Side-chain substitutions in a minibinder against an anti-restriction nuclease

The binder covers a surface of the target, an anti-restriction nuclease, formed by a stretch of helix and the loop region that follows it. The helical part offers polar side chains and a leucine, while the loop region is rich in aromatic and aliphatic groups. All structures and binding effects described here are computed, and none has been measured in a laboratory.

Target sequence: MTTYKSSLDAPVLSRIETEQQRLNICYKIADWWDGRLLQRRIVCAANRFKLKTGGYLVIPGSRHYSKDMAEVIDQVRDKVVSDHVTGQNQGFIDQWGEYFTREEALVIATHAGQINTVRPKSGPADELFSEDLY

Starting binder, 83 residues: GKLSEPEATRRRVYLELLQQFAVKYFEEKGPHATGPENEKIKKEFRKALKEFKKAMKEFEKTGDDTEAMRLIKKLKDLVRQLQ

A model of the two together, with the target as the first chain:
Amino acid sequence: MTTYKSSLDAPVLSRIETEQQRLNICYKIADWWDGRLLQRRIVCAANRFKLKTGGYLVIPGSRHYSKDMAEVIDQVRDKVVSDHVTGQNQGFIDQWGEYFTREEALVIATHAGQINTVRPKSGPADELFSEDLY
Amino acid sequence: GKLSEPEATRRRVYLELLQQFAVKYFEEKGPHATGPENEKIKKEFRKALKEFKKAMKEFEKTGDDTEAMRLIKKLKDLVRQLQ
Repeated sequence: MTTYKSSLDAPVLSRIETEQQRLNICYKIADWWDGRLLQRRIVCAANRFKLKTGGYLVIPGSRHYSKDMAEVIDQVRDKVVSDHVTGQNQGFIDQWGEYFTREEALVIATHAGQINTVRPKSGPADELFSEDLY
Repeated sequence: GKLSEPEATRRRVYLELLQQFAVKYFEEKGPHATGPENEKIKKEFRKALKEFKKAMKEFEKTGDDTEAMRLIKKLKDLVRQLQ
């Protein structure tokens, strides 16, 4: 189980204040000796829960609190501080399982061309919602 | 020729991510790499990192990434030499 830094610990990518920082989170170097630059893509919704033992657990799902996600939450409810999370703890994961907030994920998904332009934007203009993807 | 604006933007991202990766590995290996030879390598790494920052400013002004790329290779080589 990979422990993610919480929003309370201010992860490096949770504060994207410059255009350069916005561009940098849209990519990952897959192999630093080979130097391949890979475009990051959002895969699905994920909730981030604080564990009673410290650290965090990221649970992905088709949408935030969808039935598939809720079934996993049910199995671990006694290990998390709260099974009701909001704000920066309702986010997304990329194709490597890395967690991003709604703000970070919107930047990533927009750059990767993943935003559905047929419907009006869901929610605030600066936050990704799963309805923006599918 | 001169890189297009999208190509220059992608090149800047590439170089900056490689530098961040080099720093990550340097910070992971450094505490375990002791002795006078390793301390010389660490000093050279920190100097090369300062030079890289200057080379990135030059790349931004001129589009010429020759020095930035040379310094990325040097940073990689220095990390590989630790131990």

In the starting model, binder helix 1 runs from Q20, L23 and N24 on the target helix, across loop residues Y27, I29 and L37, to the tryptophans W32 and W33. Binder helix 3 meets the same tryptophans through K76 and R80. Each trial applies substitutions, chosen by a script, to the best binder so far, called the reference.

Trial 1. Relative to the starting design, E to D at position 16 is predicted to make a better binder. In helix 1, E16 rests against target Q20, whereas D16 forms a hydrogen bond with target N24. The shorter side chain plausibly holds its carboxylate at a suitable distance from that amide, with less flexibility to give up. The gain comes even though binder R12 loses its hydrogen bond to Q20 and binder Y14 its contact with target I29. This variant becomes the reference.

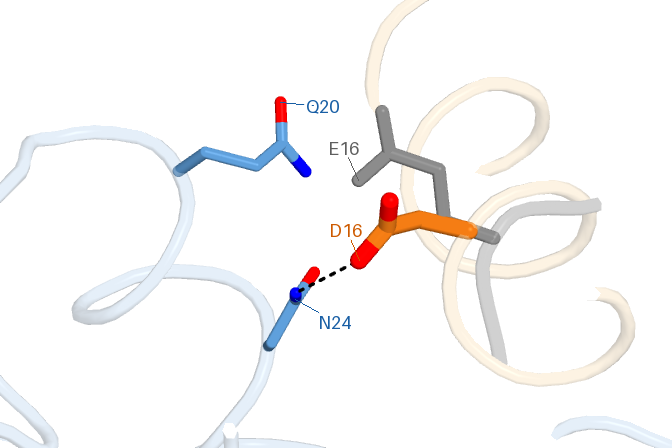
E to D at position 16 beside target Q20 and N24, with the old side chain in gray, the new one in orange and target residues in blue. These views use one predicted model apiece and draw its polar contacts as dashes; a bond that most other predictions lack is treated as absent in the text.

Trial 2. The binder carrying R to M at position 10, R to Q at 12, L to F at 17 and F to T at 21 shows a large loss of predicted affinity. The complex can no longer be modelled reliably, so only the old contacts are informative. Binder R10 lies against target Y27 and L37, R12 grazes Q20, L17 meets N24, I29 and W32, and F21 covers both tryptophans. The substitutions disturb much of the contact face of helix 1, and none can be singled out. The reference stays.

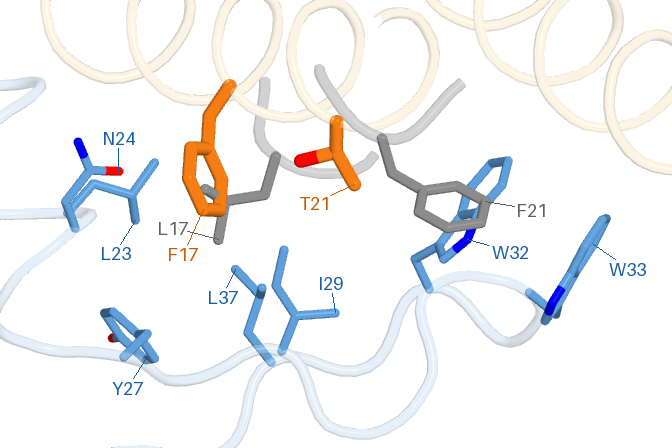
L to F at position 17 and F to T at 21, with target residues including N24, I29, W32 and W33.

Trial 3. When R to Q at position 12, Y to E at 14, L to V at 17 and R to Y at 80 are introduced, predicted binding is greatly weakened. Again no dependable binding geometry emerges. In the reference, binder Y14 lies over target G35 and binder R80 against target W33. Replacing a ring with a carboxylate and shortening L17 could both strip nonpolar cover from the loop, although the individual effects are unresolved. The variant is discarded.

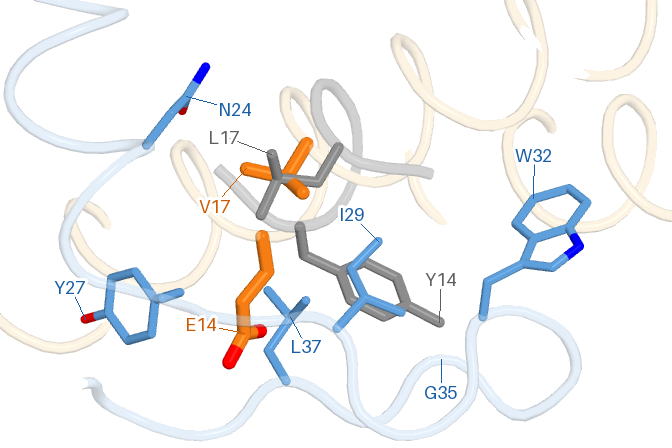
L to V at position 17 and Y to E at 14, with target residues including N24, I29, W32 and G35.

Trial 4. For V to A at position 13, D to E at 16, L to F at 18 and F to M at 21, the prediction is essentially no change from the reference. Binder A13 keeps target N24 and Y27 but no longer reaches L23 or L37, and E16 preserves the hydrogen bond to N24. F18 keeps target W32 and gives up I29, while M21 trades W33 for I29. Binder Y14 and K76 also pick up I29 and W32, respectively, so losses and gains may cancel. The reference is unchanged.

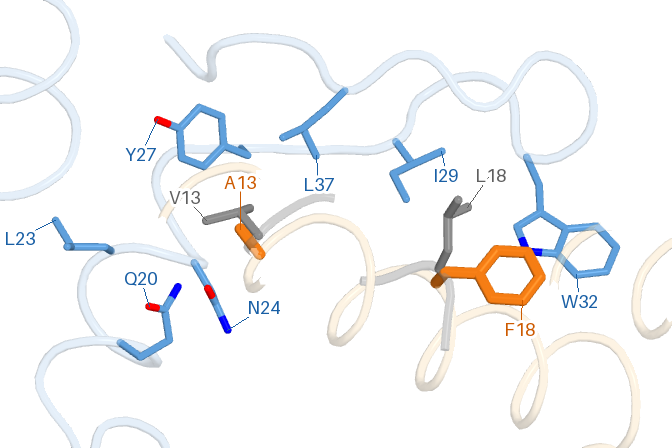
V to A at position 13 and L to F at 18, with target residues including L23, Y27, I29, W32 and L37.

Trial 5. Taken on its own, F to A at position 21 appears binding-neutral in the model. F21 contacts target W32 and W33, and the much smaller alanine still touches W32. Binder Y25 loses W33, while binder K76 gains W32. An aromatic ring at position 21 therefore seems dispensable, despite the neighboring tryptophans. The substitution is not carried forward.

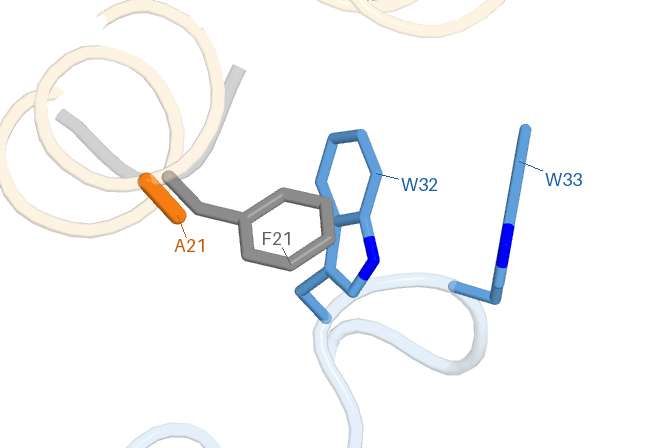
F to A at position 21 beside target W32 and W33.

Trial 6. The net predicted effect of T to K at position 9, L to M at 18, Y to H at 25 and E to N at 27 is improved binding. Where binder Y25 lies against target W33, H25 both touches W32 and hydrogen bonds to it. Histidine may suit this spot because it combines a flat ring with polar nitrogens. M18 keeps the leucine's contacts with target I29 and W32, K9 only brushes target L23, and binder position 27 has no persistent partner in either form. The new hydrogen bond is a plausible contributor but is not tested alone. All four substitutions enter the reference.

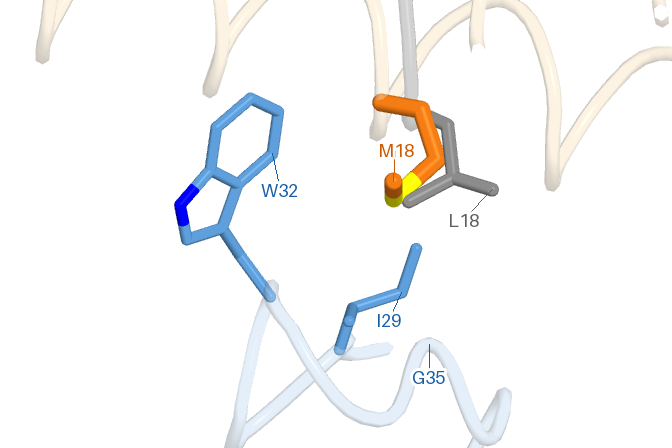
L to M at position 18 beside target I29, W32 and G35.

Trial 7. Relative to the reference, L to A at position 17 makes a far poorer binder by prediction. Binder L17 sits against target Y27 and I29, near the middle of the covered surface, and with alanine the model finds no reliable complex. A methyl group presumably cannot fill the space between these hydrophobic side chains. This single substitution also suggests that the changes at position 17 contribute to the losses in trials 2 and 3. Leucine is retained.

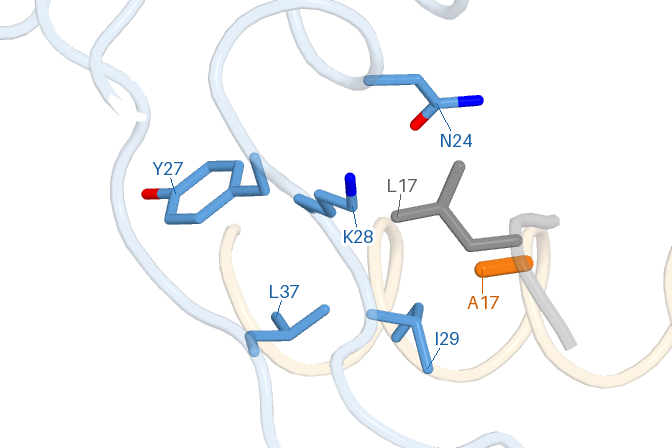
L to A at position 17, with target residues including Y27, K28 and I29.

Trial 8. The binder carrying R to V at position 10, V to E at 13, Y to V at 14 and F to M at 21 shows a steep drop in expected affinity. Its placement on the target is uncertain. In the reference, binder R10 hydrogen bonds to the backbone of target L37, V13 nestles among L23, Y27 and L37, and Y14 covers I29 and G35. Valine cannot make the arginine's side-chain bond, and glutamate at 13 would put a charge in a largely nonpolar hollow. Either could be costly, whereas M21 is tolerated in trial 4. Nothing is carried forward.

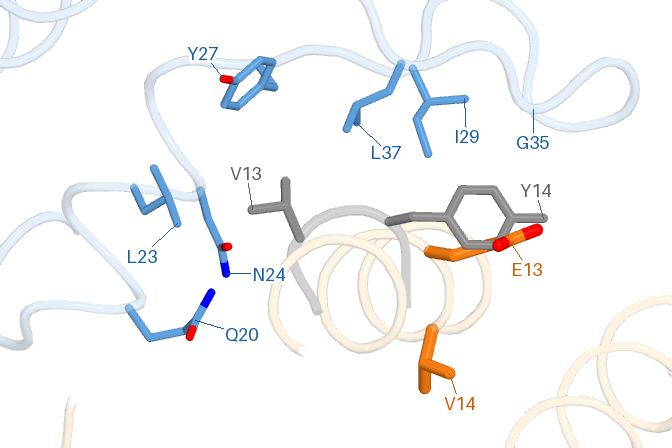
V to E at position 13 and Y to V at 14, with the variant laid onto the earlier design's pose near target L23, Y27, I29, G35 and L37.

Trial 9. When F to E at position 21, V to I at 23, P to E at 31 and H to K at 32 are introduced, computed binding is improved. Binder E21 keeps the phenylalanine's contact with target W32 but not with I29, and the other three positions make no lasting contact with the target before or after. The contacts do not explain the gain, though it agrees with trial 5 that position 21 needs no ring. This variant becomes the reference.

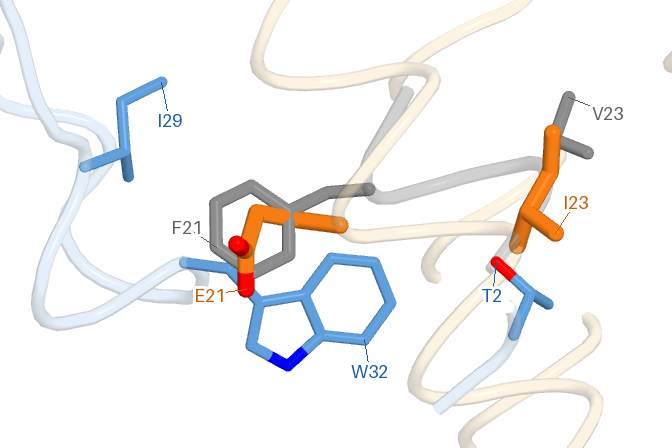
F to E at position 21 and V to I at 23, with target T2, I29 and W32.

Trial 10. For V to A at position 13, D to N at 16, K to A at 54 and G to N at 63, the prediction is a large regression from the reference. Binder N16 only skims target Q20 and N24, without the hydrogen bond that D16 makes to N24. A13 gains N24 but loses L37, and binder L17 loses target K28. Positions 54, in helix 2, and 63, in a loop, do not engage the target. Since A13 is tolerated in trial 4, where E16 keeps the bond, removal of the carboxylate is a reasonable but unproven cause. The reference stands.

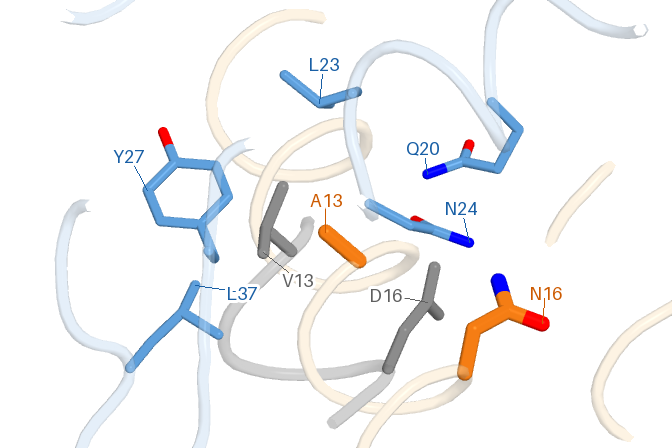
V to A at position 13 and D to N at 16, with target Q20, L23, N24, Y27 and L37.

Trial 11. Taken together, R to K at position 12, Y to W at 14, M to R at 18 and K to Q at 76 appear to disfavor binding in the model. Binder K12 still meets target Q20. W14 gains a hydrogen bond to the backbone of target G35 and a contact with L37, but leaves I29. R18 keeps I29 and loses W32. In helix 3, K76 hydrogen bonds to the backbone of both target tryptophans, whereas Q76 bonds only to W32. The losses around the tryptophans may outweigh what W14 adds, and the variant is set aside.

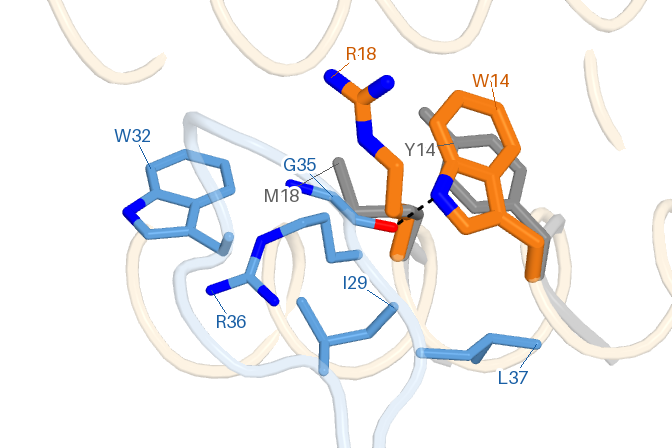
Y to W at position 14 and M to R at 18, with target residues including I29, W32, G35 and L37.

Trial 12. V to Y at position 79 leaves predicted binding essentially unaffected. In helix 3, V79 touches target W32, and the larger tyrosine extends to W33 as well. There is apparently room for a ring here, but the added contact brings no clear benefit. Valine remains in the reference.

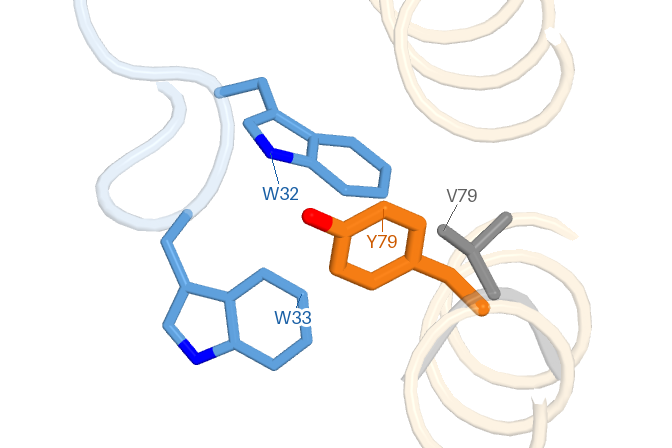
V to Y at position 79 beside target W32 and W33.

Trial 13. Relative to the reference, L to F at position 17 is predicted to make a much poorer binder. Binder L17 contacts target Y27, K28 and I29, but F17 keeps only I29. At the far end of the site, binder K76 loses its hydrogen bond to the backbone of target W32, which suggests that the rigid ring shifts the binder's seating. Together with trial 7, this points to a need for leucine's size and shape, beyond hydrophobicity alone. Leucine stays.

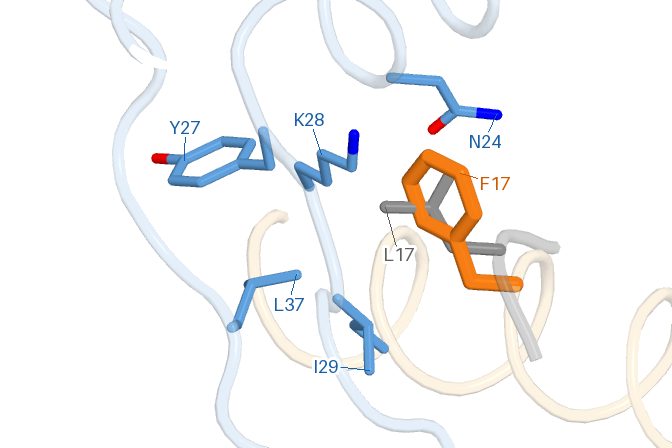
L to F at position 17, with target residues including Y27, K28 and I29.

Trial 14. The binder carrying R to H at position 10, M to I at 18, E to W at 21 and E to P at 28 shows a large loss of computed affinity. The substituted residues keep their contacts with target L37, I29 and W32, and H10 adds a hydrogen bond to target Y27, so these contacts do not account for the loss. Binder position 28 does not touch the target, but a proline there could distort helix 1. That would fit the loss of contact between nearby binder H25 and target W32, although crowding by W21 is also possible. The reference is kept.

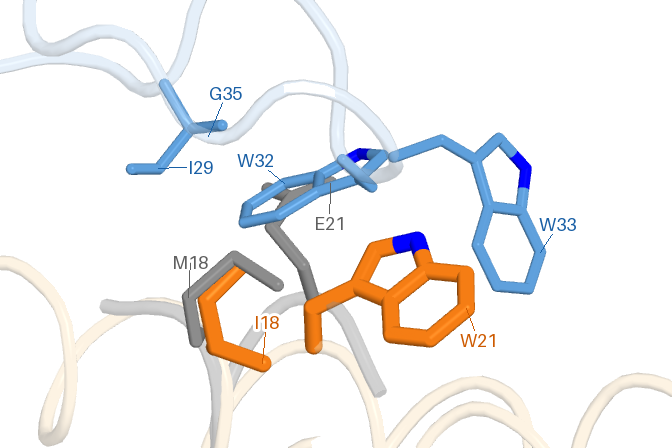
M to I at position 18 and E to W at 21, with target I29, W32, W33 and G35.

Trial 15. When S to T at position 4, Q to E at 19, I to V at 23 and G to S at 35 are introduced, modelled binding is about the same. Binder positions 4 and 35 lie in loops, 19 and 23 lie in helix 1, and none is in sustained contact with the target in either form. Binder M18 loses its contact with target W32 at no evident cost. These mild substitutions are not adopted.

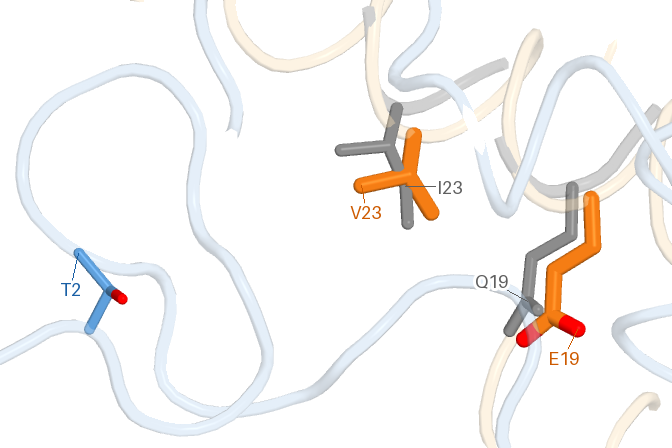
I to V at position 23 and Q to E at 19, with target T2.

Trial 16. For K to Y at position 9, R to I at 10, N to S at 27 and R to A at 80, the prediction is a regression from the reference. Binder Y9 makes firmer contact with target L23 than the lysine does, I10 moves from target L37 to Y27, and A80 still touches W33. Binder position 27 remains unengaged. Losing two long arginine side chains may reduce cover at both ends of the site, but the contacts identify no single cause. The reference is unchanged.

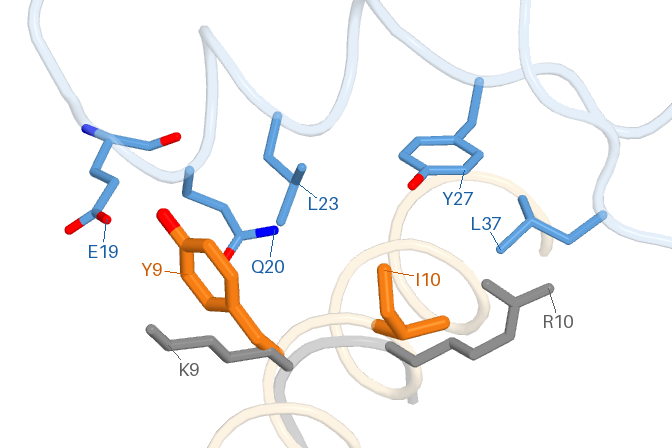
R to I at position 10 and K to Y at 9, with target residues including Q20, L23, Y27 and L37.

The best design is the variant from trial 9, which also carries the substitutions from trials 1 and 6. It is predicted to bind far better than the starting design, and its interface is modelled with confidence.

Final binder: GKLSEPEAKRRRVYLDLMQQEAIKHFNEKGEKATGPENEKIKKEFRKALKEFKKAMKEFEKTGDDTEAMRLIKKLKDLVRQLQ

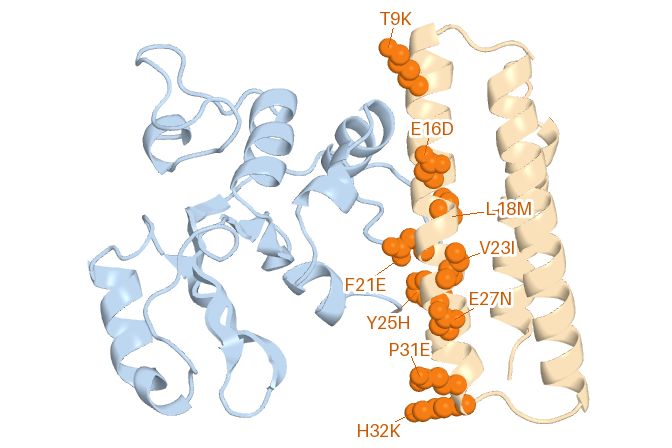
The final complex, with the target in pale blue, the binder in pale orange and side chains that differ from the start as orange spheres.

For this target, the predictions most clearly favor leucine at binder position 17, fitted against target Y27, K28 and I29, where both alanine and phenylalanine are very costly on their own. They also favor a carboxylate at position 16, preferably aspartate, hydrogen bonded to target N24. Around this center, the best design uses a small nonpolar V13 against target L23, Y27 and L37, an aromatic Y14 over I29 and G35, and a flexible nonpolar M18 against I29 and W32. Binder R10 and R12 reach target L37 and Q20. Every variant that replaces R10, R12 or Y14 fares worse in the model, though always with other substitutions present.

At the target's tryptophans, the predictions favor designs with histidine at binder position 25 beside W32, lysine at 76 bonding to the backbone of W32 and W33, and arginine at 80 against W33, again on evidence from grouped substitutions. Aromatic bulk at position 21 or 79 brings no predicted benefit. Resizing L17 is the clearest thing to avoid, and the predictions more tentatively argue against a charge at position 13 or 18, a neutral amide at 16 and a proline at 28 in helix 1.